Q: What is the target?

A: It is a protein from Brockia lithotrophica, annotated as containing a putative YkoF thiamin/hydroxymethyl pyrimidine-binding domain. The sequence here may be just one domain.

Q: These are the two chains.

Target: MEISAQLQLYPLAEEDYGTVIWKAIDRLRAYEDRGLRVEVGPMSTLIAGEADLVWRAVRELFTFAAEGRRIVLVATMSNVCPKRA

Starting binder, an 81-residue minibinder: SEIEEFLNEDFQFTQGNMIRLLNLALKESEKESPEKVLREISEQEEKQLERLRKRGASEEEIQQAVQFFSEFKRVFSIITN

Where do they meet?

A: The target offers strand residues around Y10 and V72, loop residues including L12 and M43, and a helix bearing Y17. The binder faces them with its second and fourth helices. All structures and binding effects described here come from computation, not from laboratory measurement.

Q: Each mutant is compared with the reference, the best design so far, initially the starting binder. What happens with I19→K?

A: The binder's I19 rests against the target's Y10, P11 and Y17. With lysine, predicted affinity is much lower, and no reliable binding pose emerges. Burying a charge among these rings is probably costly.

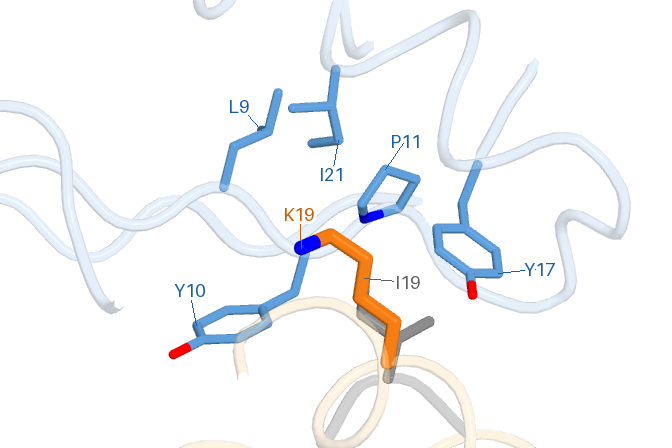
The I19→K site near target Y10, P11 and Y17, with the old side chain in gray, the new one in orange and target residues in blue. The close-ups each come from a single predicted structure, whose polar contacts are dashed; the description keeps to bonds found in a majority of the models.

Q: What about Q15→L?

A: The binder's Q15 hydrogen-bonds to the backbone of target L9 and touches M43. Predicted affinity is about the same. Leucine meets target Y10, I21 and M43, and binder M18 also reaches M43, so extra nonpolar contact may offset the lost bond.

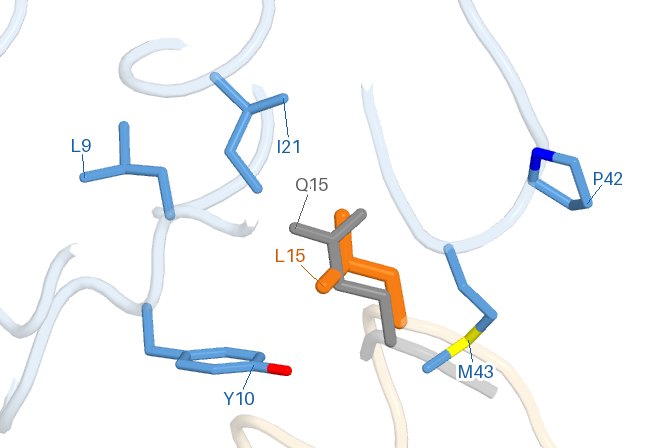
Q15→L beside target L9, Y10, I21 and M43.

Q: And I19→Q, L26→E and E71→R together?

A: In the reference, I19 sits among the target's rings, L26 grazes target L12, and E71 lies against target Y10 and hydrogen-bonds to it. This mutant has lower predicted affinity and no dependable pose. A polar group at 19 may be unwelcome, but the three effects cannot be separated.

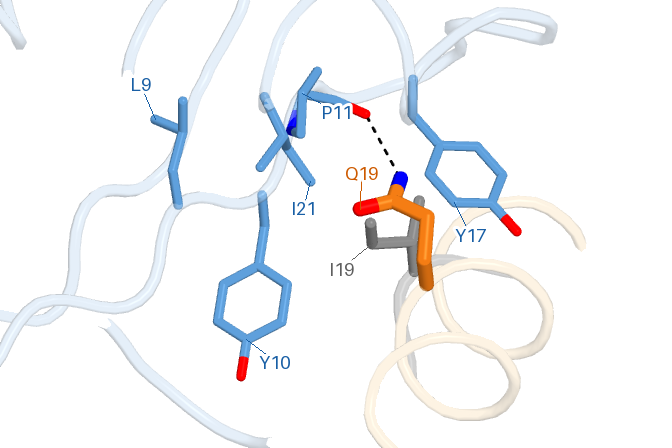
I19→Q among target Y10, P11 and Y17.

Q: How does L22→V fare?

A: The binder's L22 leans on target Y10. Shortening it leaves predicted affinity essentially unchanged. Valine only brushes target L12, and binder Q15 loses its bond to L9. Meanwhile binder I19 reaches target I21 and N23 bonds to the P11 backbone, which may compensate.

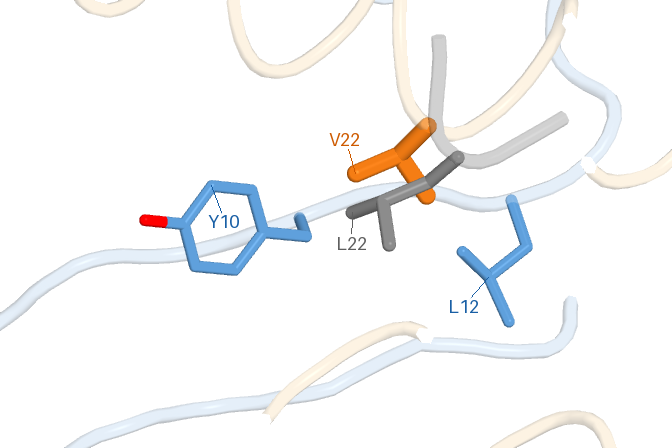
L22→V next to target Y10 and L12.

Q: What if M18→K, L26→V and E71→F are combined?

A: The binder's M18 and E71 both contact target Y10, while L26 skims L12. Predicted affinity is far lower, with no trustworthy pose. Changing two neighbors of Y10 at once could disrupt its surroundings, though no single replacement can be blamed.

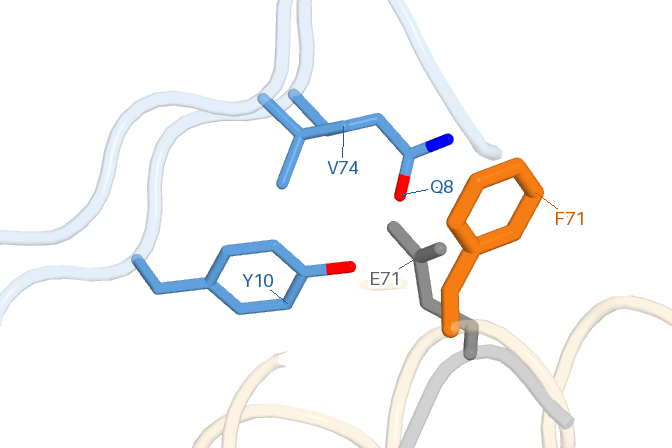
E71→F near target Q8, Y10 and V74.

Q: What does L26→I do by itself?

A: The original leucine hardly reaches target L12. Predicted affinity stays about level. Isoleucine sits more firmly on L12, and binder I79 picks up target V72, but these contacts seem to add little, so L26 stays.

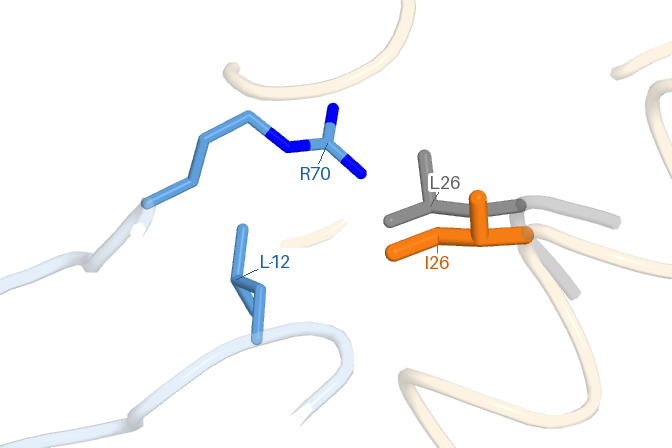
L26→I with target L12 and R70.

Q: And E71→L alone?

A: The glutamate touches target Y10 and hydrogen-bonds to it. There is no real change in predicted affinity. Leucine settles against target V74 instead, suggesting that the bond is dispensable or that nonpolar contact can stand in for it.

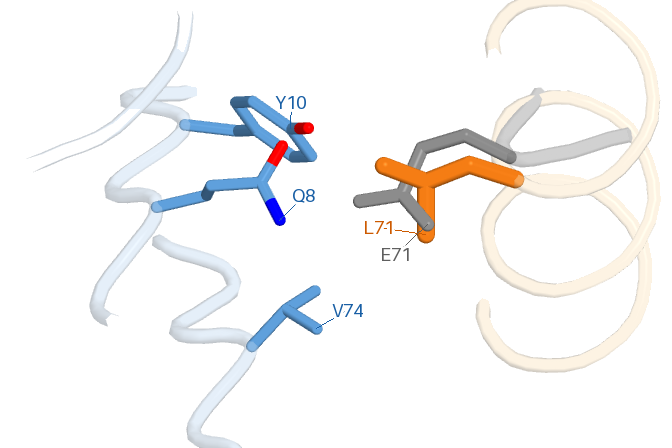
E71→L beside target Q8, Y10 and V74.

Q: What comes of I19→V, L26→D and E71→P?

A: These binder positions touch the target's Y10, P11 and Y17 patch, the edge of L12, and Y10, respectively. Predicted affinity is lower, and the pose is uncertain. Proline may distort the fourth helix and aspartate suits helices poorly, but neither is isolated here, nor is the valine.

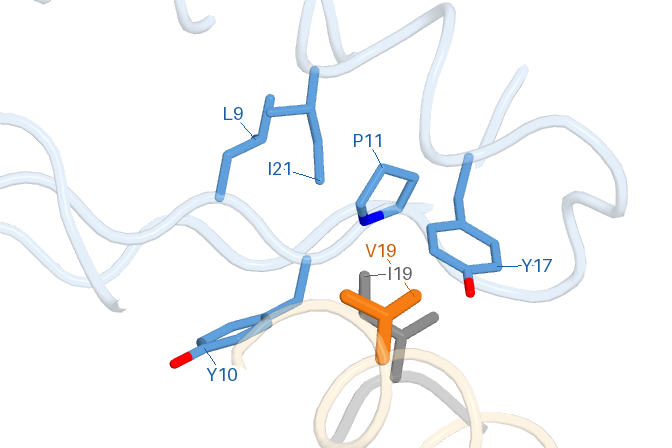
I19→V facing target Y10, P11 and Y17.

Q: What about M18→V?

A: The binder's methionine lies against target Y10. Valine gives lower predicted affinity and no convincing pose. A short, branched side chain probably lacks the reach this position needs.

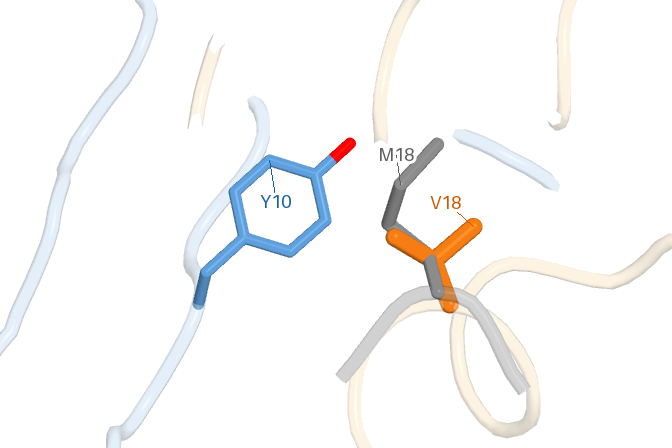
M18→V next to target Y10.

Q: How about N23→Q?

A: The binder's N23 touches target L12 and hydrogen-bonds to the backbone of A13. Predicted affinity is higher. Glutamine keeps the L12 contact and bonds to the backbone at P11 and E14. Its extra carbon likely places the amide better along this stretch of target. This mutant becomes the reference.

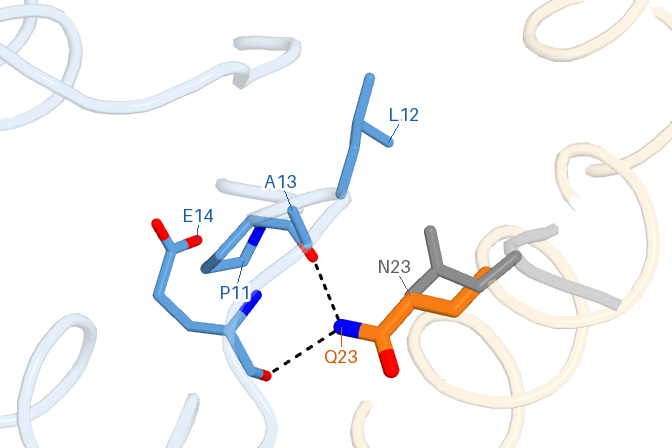
N23→Q alongside target P11, L12, A13 and E14.

Q: On that background, what does L22→A do?

A: L22 still rests on target Y10. With alanine, predicted affinity is much lower and no pose is reliable. Valine was tolerated earlier despite losing that contact, so the position may need some nonpolar bulk, perhaps to support the binder's own helices.

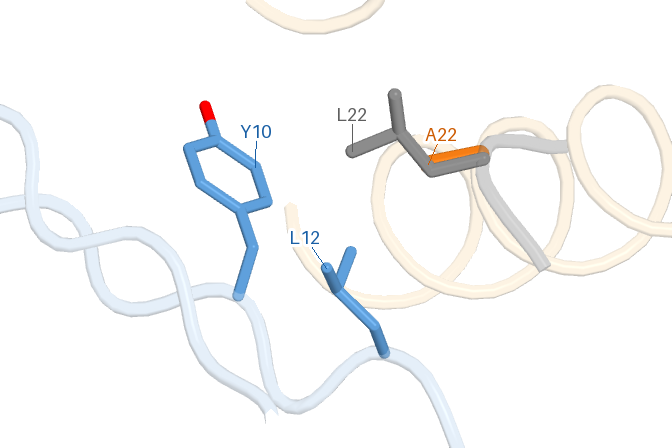
L22→A near target Y10 and L12.

Q: And M18→R?

A: Methionine's partner on the target is Y10. Predicted affinity is much higher, and this mutant becomes the reference, keeping Q23. Arginine still lies against Y10, and hydrogen-bonds to target Q8, Y10 and the M43 backbone. Binder Q15 gains contact with Y10 and a backbone-to-backbone bond with P42, and the backbone of binder G16 bonds to Y17, while E71 loses its bond to Y10. Arginine's long stem and polar tip likely let it tie the target's strand and loop together.

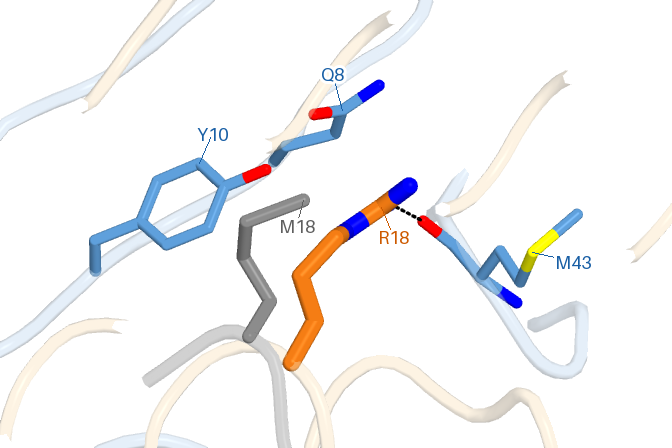
M18→R with target Q8, Y10 and M43.

Q: What does I19→V do on its own here?

A: In this reference, I19 contacts target Y10, P11, Y17 and I21. The mutant's predicted affinity is higher, so V19 is carried forward. Valine keeps the three rings but gives up I21, and the bond from binder G16 to Y17 disappears. Those losses do not explain the gain; a smaller nonpolar group may simply fit better. The earlier mutant containing V19 had two other replacements and a different background.

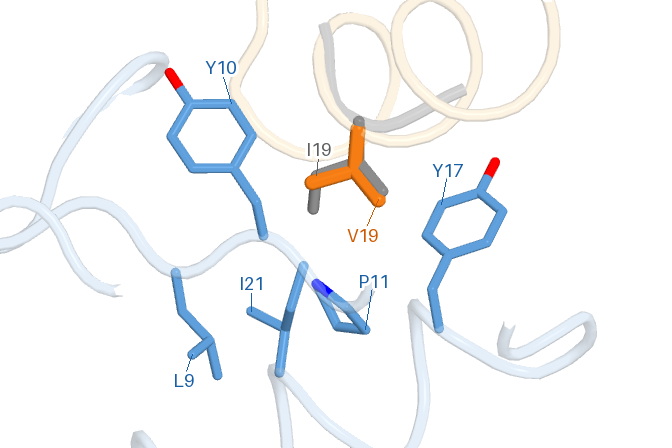
I19→V beside target Y10, P11, Y17 and I21.

Q: What about the same shortening at I79→V?

A: The binder's I79 touches target L12 and V72. Predicted affinity is about the same. Valine retains only L12, which binder L22 now also meets, so the site seems to tolerate either size. I79 stays.

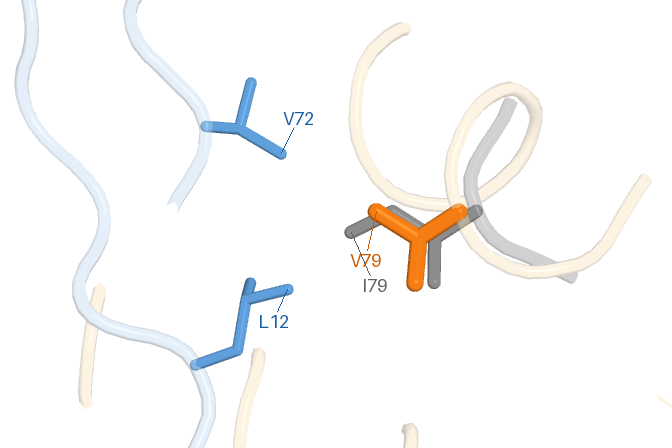
I79→V near target L12 and V72.

Q: What happens with F13→V, R18→E and Q67→M?

A: The binder's F13, in a loop, grazes target P42 and M43. R18 bonds to Q8, Y10 and the M43 backbone, and Q67 rests on M43. Predicted affinity is far lower, without a credible pose. Glutamate cannot donate hydrogen bonds as arginine does, a plausible cause, although the other replacements may contribute.

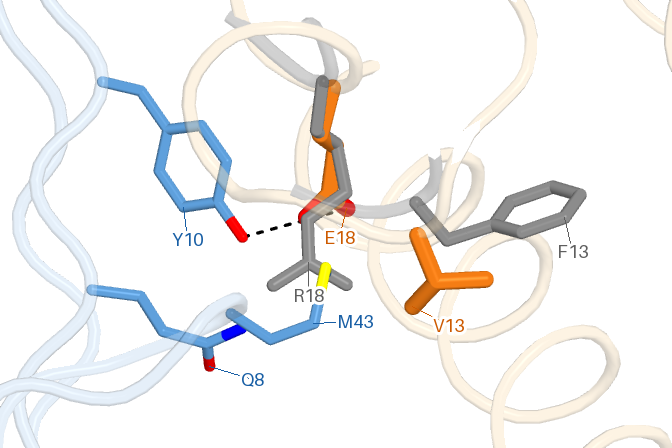
R18→E and F13→V, with target Q8, Y10 and M43.

Q: How does Q15→L fare against the current reference?

A: Q15 now bonds to the target's L9 backbone, touches Y10 and M43, and shares a backbone bond with P42. This time predicted affinity is lower. Leucine contacts target Q8, Y10 and M43 and keeps the P42 bond, but loses the one to L9. Glutamine already reaches Y10 here and leucine no longer reaches I21, so there may be less to offset that loss than before.

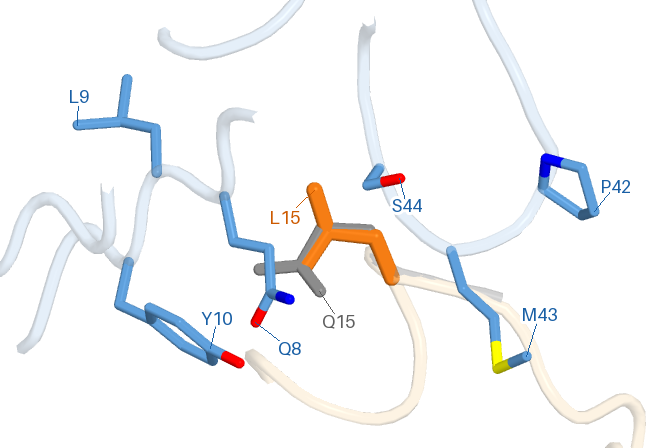
Q15→L among target Q8, L9, Y10, P42 and M43.

Q: And Q12→E, G16→L and Q64→M together?

A: The binder's Q12, in a loop, has no lasting target contact, G16 just brushes target Y17, and Q64 touches M43. Predicted affinity is higher, and all three enter the reference. L16 lies against target Y17 and I21, M64 covers P42 and M43, and E12 stays out of steady contact. Added nonpolar contact is a likely reason, and leucine also favors a helix more than glycine does, but individual credit cannot be assigned.

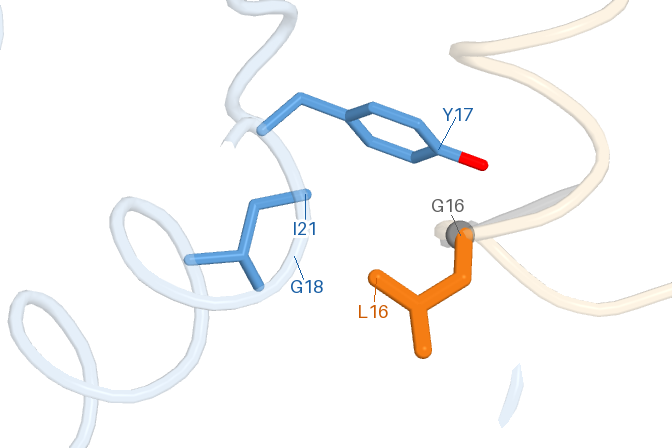
G16→L facing target Y17, G18 and I21.

Q: What does R20→A do?

A: The binder's R20 touches target E14 and Y17 and forms a salt bridge with E14. Predicted affinity hardly moves. Alanine keeps contact with Y17, and binder Q23 picks up target A13. The salt bridge appears to contribute little, perhaps because water competes for it. R20 stays.

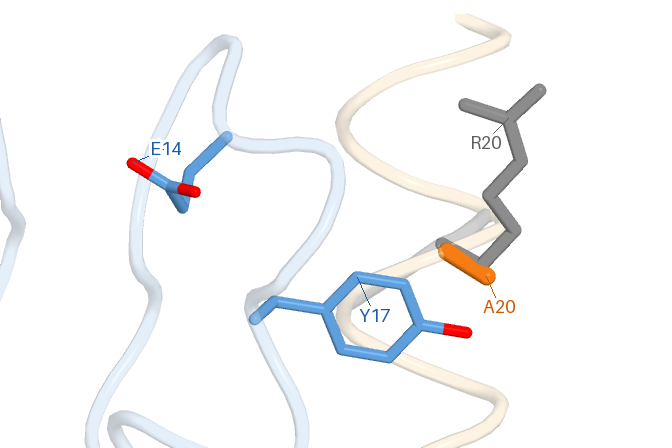
R20→A beside target E14 and Y17.

Q: Which design is best overall?

A: It is the reference carrying Q12→E, G16→L, M18→R, I19→V, N23→Q and Q64→M. Its predicted affinity is much higher than the starting binder's, and its interface is modelled with confidence. In this model, binder R18 bonds to target Y10 and the M43 backbone, Q23 to the P11 and A13 backbone, and E71 to Q8.

Final binder: SEIEEFLNEDFEFTQLNRVRLLQLALKESEKESPEKVLREISEQEEKQLERLRKRGASEEEIQMAVQFFSEFKRVFSIITN

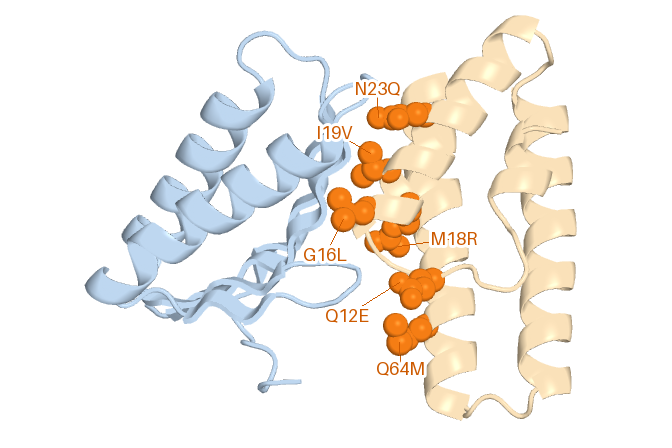
The whole final complex, with the target in pale blue, the binder in pale orange and side chains that differ from the start as orange spheres.

Q: What does this target want from a binder?

A: The predictions favor a second helix that surrounds target Y10 while hydrogen-bonding to nearby backbone. On the binder, that means arginine at 18, the largest single gain, and glutamines at 15 and 23. Position 19 suits a compact nonpolar side chain against target Y10, P11 and Y17, with valine preferred in the later background. Position 22 needs more bulk than alanine.

Leucine at 16 and methionine at 64 cover the target's Y17 and I21 patch and its P42 and M43 loop, though their support comes only from a combined mutant. Binder Q67, F68, V75 and I79 complete the fourth helix's contacts, while positions 20, 26, 71 and 79 each tolerate the single replacement tried.

The predictions argue against lysine at 19, valine at 18, alanine at 22 and, in the later background with R18, leucine at 15. Extra contacts alone do not guarantee higher predicted affinity, and a replacement that is neutral in one design can be costly in another.